Interviewer: The target is quinol monooxygenase YgiN from Microbacterium: MIRTILTFDVPLDRIDSILDAYEREDILQRSMDEAGGVAADISVATDGSGRVLVTALWPDEAAYQRWVDNPFRAESNGRLGELMNGVVGVGQTFRVMSGAEG

The starting antibody Fv, numbered sequentially along each chain, is: VH: QVQLVQSGAEVKKPGASVKVSCKASGYTFTNKYMNWVRQATGQGLEWMGGMWVGTGETGYAQKFQGRVTMTTNTAISTAYMELSSLRSEDTAVYYCVRVDFNFGPDPDLQIIGPWGQGTLVTVSS VL: QSVLTQPPSASGTPGQRVTISCSGSSSNIGLFDVSWYQQLPGTAPKLLIYSNNRRPSGVPDRFSGSKSGTSASLAIGGLQSEDEADYYCAALDLSGTLSLVFGGGTRLTVL

Folding the sequences together gives this model.
């Protein structure tokens, strides 16, 4: 499995609007459905910094490539793209080596 | 299709200004980071500056501070780069280049491209 | 001066595998994806690799990219005479205002 991580920092007063845009555009669930992803979530740092973390799990790199090439990827950035003007996201990709369920 | 189409070649005298246009199509113009890069004959690629189209915020390379201005007309999805006080060493091909920031569940947010076809600006007396 | 460091030249014979390195820093390649461009004389740069290791449609699979830490590499397998060109790496940089930085270019000669 492949795990992707995206982090970005935004002003605290913009966080609720960004979370709402992710929800209204169904960005996380749509990406999972369209590319055969496993799971995704969006989290806000508890330290008041304004850091946002988005994570996703993909069965393999081919599944992730299907999302990268998906026309909905560009479409889903309309409203969110305006909220994210001037915001720089940093991402990483990991190979999952082991896991556990609770 | 995402496309960037630039204005035609220009011939200028030293001391003049040039304004190159870059018309975008196939994507939401206001959500992306637009950049200008130049290349003199036989030289490498040189970043001049970039603009967050939605906010109008610009950042210019130190070398061009005071001589370059980047603007947009969002009604026609067009970016502009104006370079003033031209010198012979400003003779180059000027490119607009989009950077795609696509915020989703994924880290593949920075696609550099497409590039415009280039605009040759020749500065000669 | 280029922010990313590439060798100024590289060479190989037909059929050989050649690699071109690109060295950056924690503010560019350490944070952001690497792209690679091929430039034939008198033409605009053509995208070969984006997102470190991905090929756009129409780019042969003998071109491959990789990234490790603050460095990246372009590999060209099965070298052909039409591969003779200039090659540039590129990335975003956040050491100051967001910018787009390039390597100085590598002139590849096919012997």
């Amino acid at each position: 499995m492949i795990r992707t991580i995206l982090t970005f920092d935004v002003p605290l007063d913009r966080i609720d609007s960004i979370l709402d845009a992710y929800e209204r555009e169904d960005i996380l669930q749509r990406s999972m459905d369209e590319a055969g992803g496993v799971a995704a979530d969006i989290s806000v740092a508890t330290d008041g910094s304004g850091r946002v973390l988005v994570t996703a799990l993909w069965p393999d790199e081919a599944a992730y490539q299907r999302w990268v090439d998906n026309p909905f990827r560009a479409e889903s950035n309309g409203r969110l793209g305006e909220l994210m003007n001037g915001v720089v996201g940093v991402g990483q990709t990991f190979r999952v080596m082991s896991g556990a369920e609770g | 299709q995402v496309q960037l189409v630039q204005s035609g070649a220009e011939v200028k005298k030293p001391g003049a200004s040039v304004k190159v246009s870059c018309k975008a199509s196939g994507y939401t113009f206001t959500n992306k980071y637009m950049n200008w890069v130049r290349q003199a004959t036989g030289q490498g690629l040189e970043w001049m500056g970039g603009m967050w189209v939605g906010t109008g915020e610009t950042g210019y390379a130190q070398k061009f501070q005071g001589r370059v201005t980047m603007t947009t007309n969002t009604a026609i999805s067009t970016a502009y780069m104006e370079l003033s006080s031209l010198r012979s060493e400003d003779t180059a091909v000027y490119y607009c280049v989009r950077v795609d920031f696509n915020f989703g569940p994924d880290p593949d947010l920075q696609i550099i491209g497409p590039w415009g076809q280039g605009t040759l600006v020749t500065v000669s007396s | 001066q280029s922010v990313l460091t590439q060798p100024p030249s590289a060479s190989g014979t037909p059929g050989q595998r050649v690699t071109i390195s690109c060295s950056g820093s924690s503010s560019n390649i350490g944070l952001f994806d690497v792209s690679w461009y091929q430039q034939l004389p008198g033409t605009a740069p053509k995208l070969l690799i984006y997102s470190n290791n991905r090929r756009p449609s129409g780019v042969p699979d003998r071109f491959s990219g990789s990234k490790s830490g603050t460095s990246a590499s372009l590999a060209i397998g099965g070298l052909q005479s039409e591969d003779e060109a200039d090659y540039y790496c590129a990335a975003l940089d956040l050491s100051g205002t967001l910018s787009l930085v390039f390597g100085g270019g590598t002139r590849l000669t096919v012997l």

Designer: All structures and binding changes here are computational predictions, not measurements.

Interviewer: Take heavy-chain F103Y/G104N/P105L, in CDR-H3. F103 contacts target F8, M84 and V87, G104 hydrogen-bonds to target Y22, and P105 rests against target S31, W58 and W67. What happens to binding?

Designer: Predicted binding increases greatly, making this mutant the incumbent. Y103 hydrogen-bonds to the target's V87 backbone, N104 to its S76 and R73 backbone, and L105 reaches its I27, L28, V54 and A56. Fuller nonpolar packing and added hydrogen bonds probably help, though no replacement can take sole credit.

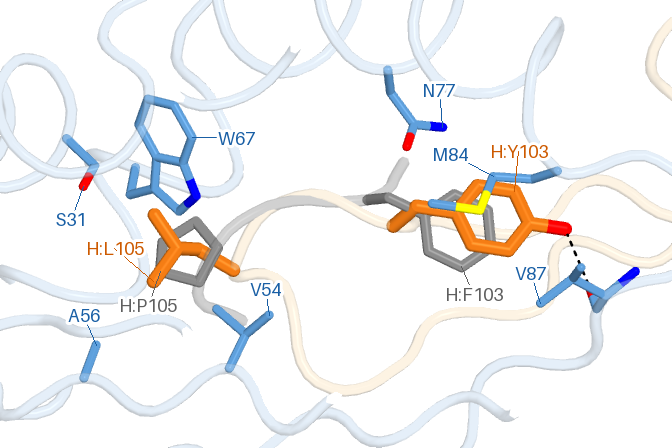
Heavy-chain P105L and F103Y near target V54, A56, M84 and V87, with old side chains gray, new ones orange and target residues blue. The close-ups each come from a single predicted structure, whose polar contacts are dashed; the text counts only contacts that most of the models share.

Interviewer: Heavy-chain Y103 lies against target L80, G81, M84 and V87. Describe how Y103L binds.

Designer: More weakly than the incumbent, in the model. Leucine keeps target L80 and M84 but loses G81 and V87, suggesting that hydrophobicity without tyrosine's reach and hydroxyl falls short.

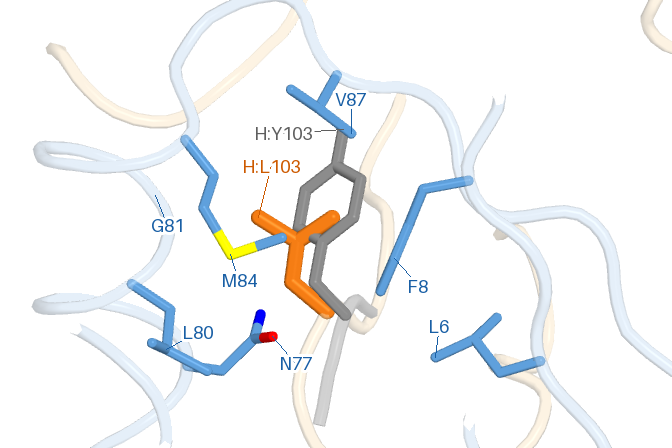
Heavy-chain Y103L near target L80, M84 and V87.

Interviewer: With tyrosine's hydroxyl bonding to the target's V87 backbone, is heavy-chain Y103K better or worse?

Designer: Much worse, by prediction. Lysine loses that bond and probably pays for placing a charge beside target L80 and M84.

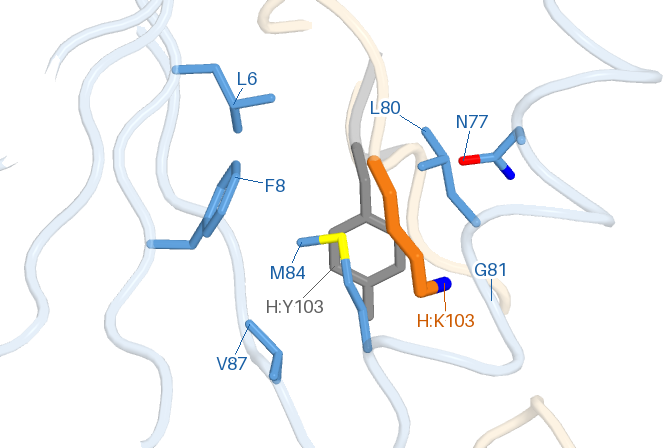
Heavy-chain Y103K near target L80, G81 and M84.

Interviewer: Evaluate heavy-chain Y103S with light-chain L98W. The tyrosine contacts target M84 and V87, and the CDR-L3 leucine touches target V88.

Designer: It is predicted to underperform the incumbent badly. No reliable bound arrangement emerges, so the contacts offer no explanation.

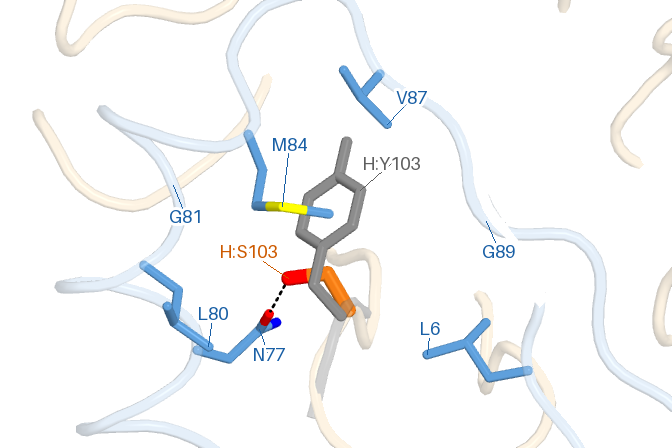
Heavy-chain Y103S near target L80, M84 and V87.

Interviewer: Heavy-chain E57, in CDR-H2, has no consistent contact, while L105 nestles among target I27, L28, V54, A56 and W67. What does E57T/L105R do?

Designer: Computed binding decreases sharply. T57 stays clear of the target. R105 hydrogen-bonds to target S31, but burying its charge in a largely nonpolar pocket probably costs more.

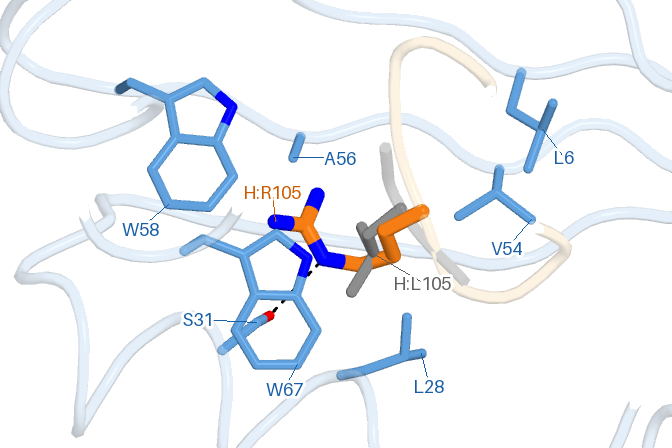
Heavy-chain L105R near target L28, S31, V54 and W67.

Interviewer: Describe heavy-chain Y103Q with light-chain L98F, where the old residues touch target V87 and V88, respectively.

Designer: It is expected to bind far more weakly. Q103 preserves the bond to the target's V87 backbone but loses packing on L80, G81 and V87, while F98 still touches target V88. The hydrogen bond alone seems insufficient, though either replacement could contribute.

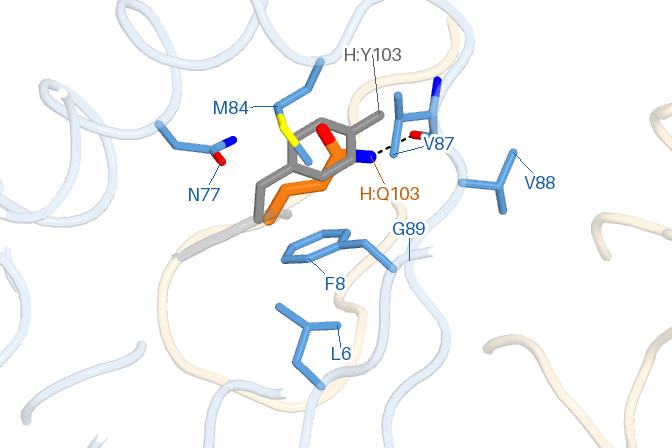
Heavy-chain Y103Q near target F8, M84 and V87.

Interviewer: Heavy-chain N31, in CDR-H1, bonds to the target's G78 backbone, F101 touches target V88, and N104 sits among target I27, R73, S76 and L80. Is N31L/F101Y/N104S better or worse?

Designer: Considerably worse, the model suggests. L31 loses its hydrogen bond, Y101 leaves target V88, and S104 keeps target S76 but gives up the other three. Any of these losses could matter.

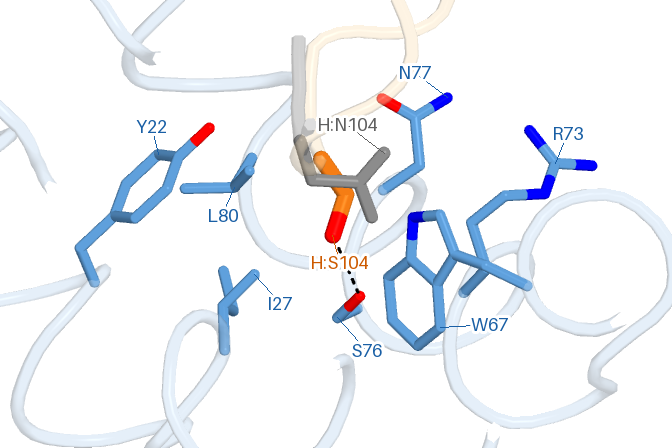
Heavy-chain N104S near target I27, R73, S76 and L80.

Interviewer: Evaluate heavy-chain Y33W, at a CDR-H1 position without lasting target contact.

Designer: It is predicted to outperform the incumbent, and replaces it. W33 makes no lasting contact either. Heavy-chain Y103 gains a bond to the target's M84 backbone while two other contacts disappear, so any explanation, such as loop support, is tentative.

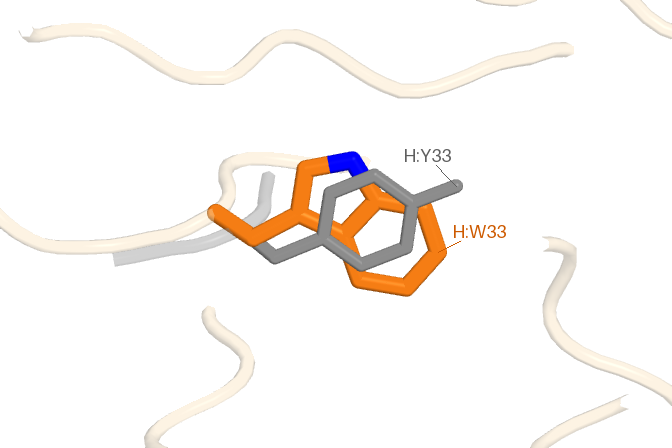
Heavy-chain Y33W, with no target residue close enough to draw.

Interviewer: Heavy-chain L105 now contacts target V54, A56, W58 and W67, and P107 contacts target T4, G91 and Q92. What follows from L105F/P107T?

Designer: Predicted binding drops steeply. F105 touches more of the pocket, but T107 only grazes target Y64 and G91, and heavy-chain D106 loses target W67. Extra bulk or the missing proline may shift the loop.

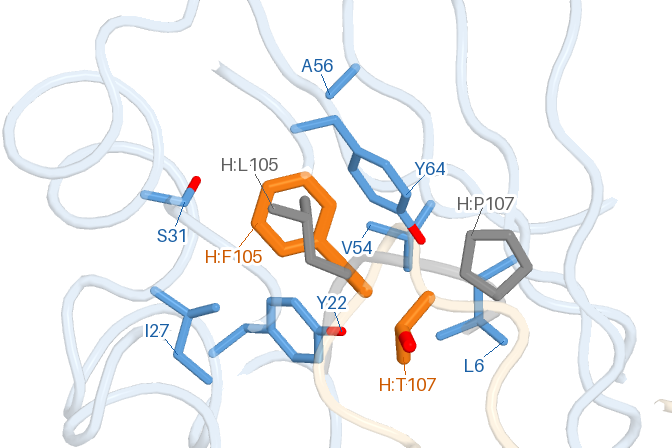
Heavy-chain L105F and P107T near target I27, V54, A56 and Y64.

Interviewer: Describe heavy-chain T55L/L109D. T55 touches target N85, and L109 has no regular partner.

Designer: Modelled binding is weaker than the incumbent's. L55 retains target N85, and D109 reaches target V90 and the G91 backbone. However, heavy-chain L105 loses target Y22 and A56, so the additions may come at the pocket's expense.

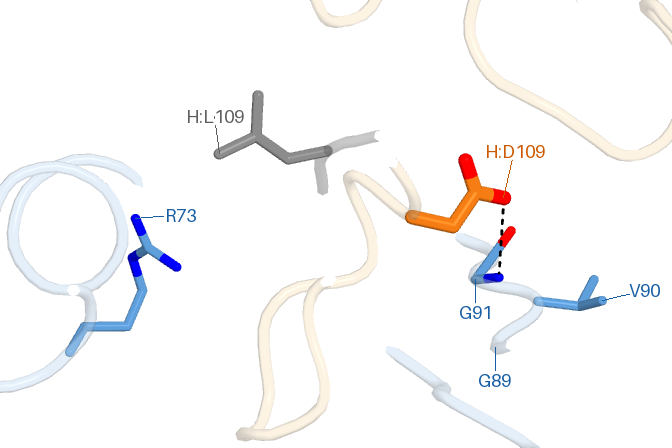
Heavy-chain L109D near target V90 and G91.

Interviewer: Heavy-chain W52 covers target N85 and G86, F101's backbone bonds to target N77, and D106 engages target Y64 and W67 and forms a salt bridge with R73. Is W52F/F101L/D106Y better or worse?

Designer: Far worse, as computed. F52 and L101 preserve those contacts, but Y106 merely leans on target Y64. Losing the salt bridge and hydrogen bonds is a plausible cause, although heavy-chain Y103 also loses bonds.

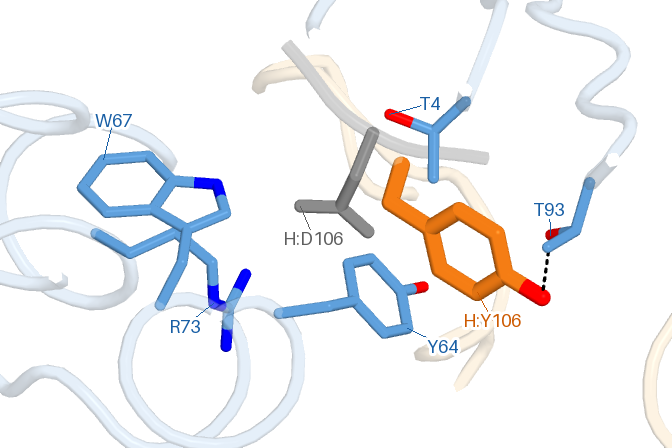
Heavy-chain D106Y near target Y64, W67 and R73.

Interviewer: Evaluate heavy-chain W52Q/L105W, replacing the residues against target N85 and G86 and in the V54 pocket.

Designer: It should fall well below the incumbent, according to the prediction. The complex has no dependable geometry, so crowding by tryptophan is only a guess.

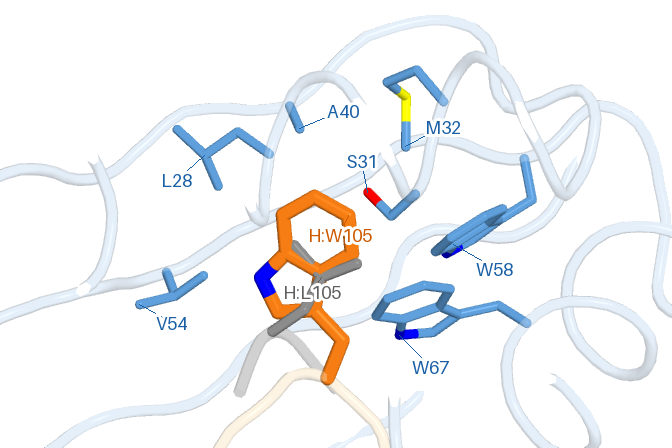
Heavy-chain L105W near target L28, V54, W58 and W67.

Interviewer: Neither heavy-chain L109 nor I112, both in CDR-H3, holds a target contact. What happens with L109Q/I112K?

Designer: Predicted binding increases, and this mutant becomes the incumbent. Q109 touches target G89, while K112 has no stable partner. Heavy-chain N102 gains a bond to target R73 and Y103 reaches target F8, so the loop may settle differently.

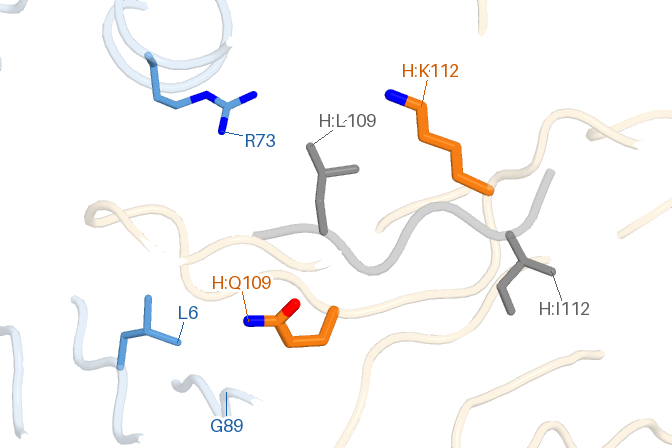
Heavy-chain L109Q and I112K, with target L6, R73 and G89.

Interviewer: Heavy-chain V53 brushes target N85, and Q109 meets target G89. Describe V53A/Q109R.

Designer: It binds more weakly in the model. A53 loses contact, R109 only skims target G91, and the heavy-chain N102 bond to target R73 disappears. The pair may undo that loop adjustment.

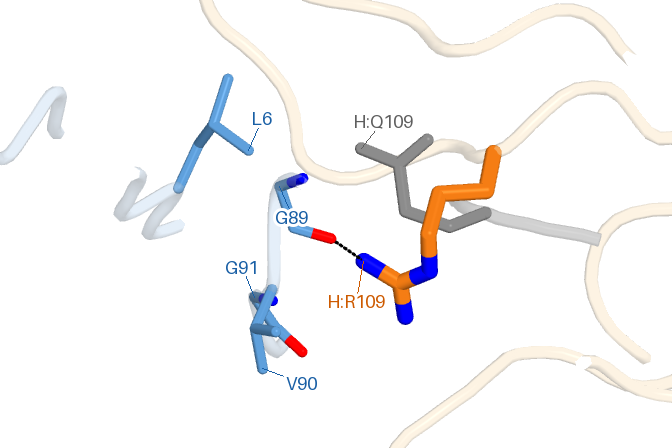
Heavy-chain Q109R near target G89, V90 and G91.

Interviewer: Heavy-chain D106 pairs with target R73 and Y64, while P107 sits against target T4, Y64, G91 and Q92. Is D106N/P107F better or worse?

Designer: Markedly worse, by prediction. N106 hydrogen-bonds to target W67 and R73 but cannot form a salt bridge, and F107 moves toward target L6, V88 and G89. Lost charge and altered loop shape may both count.

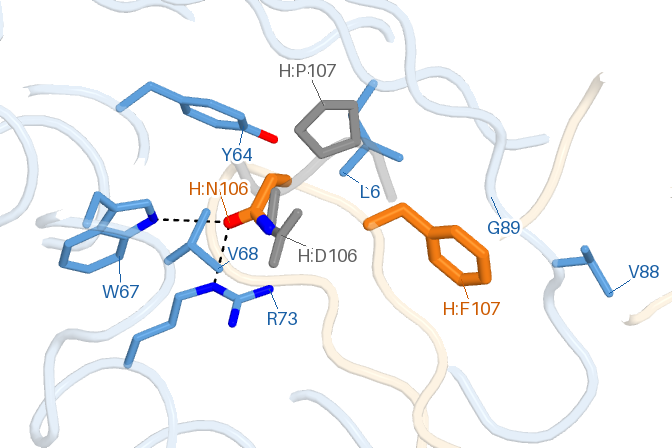
Heavy-chain P107F and D106N near target L6, Y64, R73 and V88.

Interviewer: Evaluate heavy-chain L105P/Q109L/K112I, restoring three starting residues. L105 contacts target L28, V54, A56, W58 and W67, Q109 touches target G89, and K112 has no partner.

Designer: It is expected to trail the incumbent by a wide margin. P105 keeps target V54 but loses L28, A56 and W58, L109 makes only glancing contacts, and I112 none consistently. An underfilled pocket probably contributes.

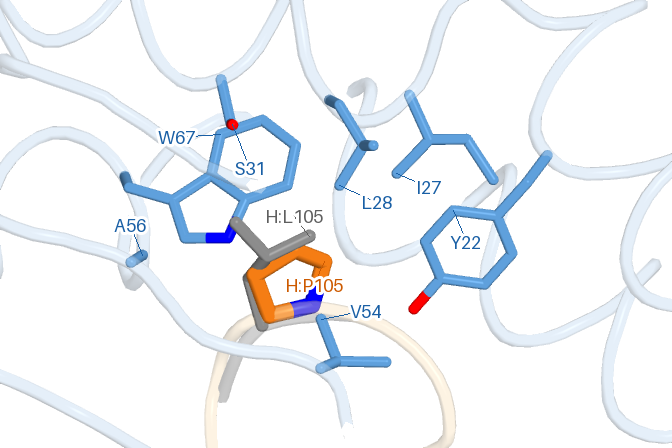
Heavy-chain L105P near target I27, L28, V54 and A56.

Interviewer: What does heavy-chain P107L do alone, given proline's contacts with target T4, Y64, G91 and Q92?

Designer: Computed binding decreases greatly. Leucine keeps only target G91 of those, shifting toward L6, G89 and V90. Proline's compact ring probably both fits this surface and constrains the loop.

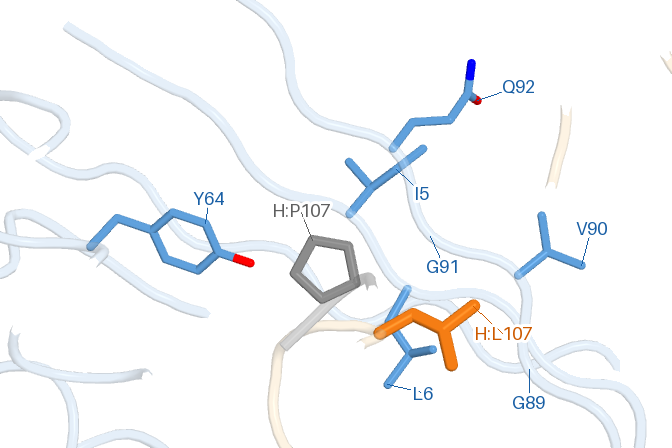
Heavy-chain P107L near target L6, G89, V90 and G91.

Interviewer: Which design is best overall?

Designer: The incumbent, with heavy-chain Y33W/F103Y/G104N/P105L/L109Q/I112K and an unchanged light chain, is predicted to bind far better than the start: VH: QVQLVQSGAEVKKPGASVKVSCKASGYTFTNKWMNWVRQATGQGLEWMGGMWVGTGETGYAQKFQGRVTMTTNTAISTAYMELSSLRSEDTAVYYCVRVDFNYNLDPDQQIKGPWGQGTLVTVSS VL: QSVLTQPPSASGTPGQRVTISCSGSSSNIGLFDVSWYQQLPGTAPKLLIYSNNRRPSGVPDRFSGSKSGTSASLAIGGLQSEDEADYYCAALDLSGTLSLVFGGGTRLTVL

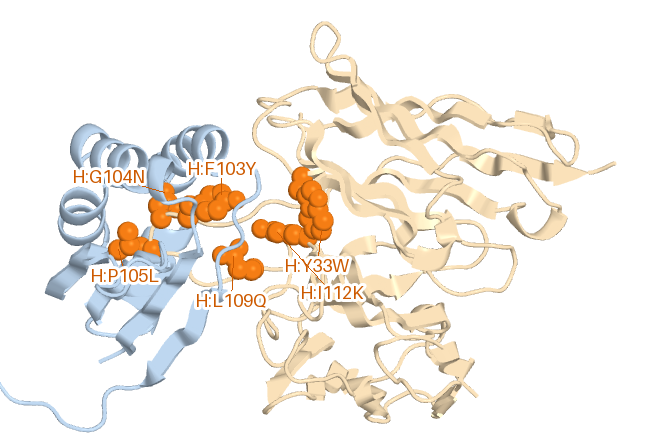
The final complex, with the target pale blue, the binder pale orange and side chains that differ from the start as orange spheres.

Interviewer: What does this target want from a binder?

Designer: The predictions favor an interface carried by heavy-chain positions 103 to 107. Tyrosine at 103 combines packing around target F8, L80 and M84 with hydrogen bonds to the target backbone. Asparagine at 104 bonds to target R73 and S76, leucine at 105 fills the nonpolar pocket around target V54, aspartate at 106 pairs with target R73, and proline at 107 fits beside target G91. Evidence is most direct for 103 and 107, which were replaced singly.

Heavy-chain W33 and the Q109/K112 pair also help in the model, perhaps indirectly. The predictions argue against smaller or charged residues at 103, charge or aromatic bulk at 105, and removing the charge at 106 or the proline at 107.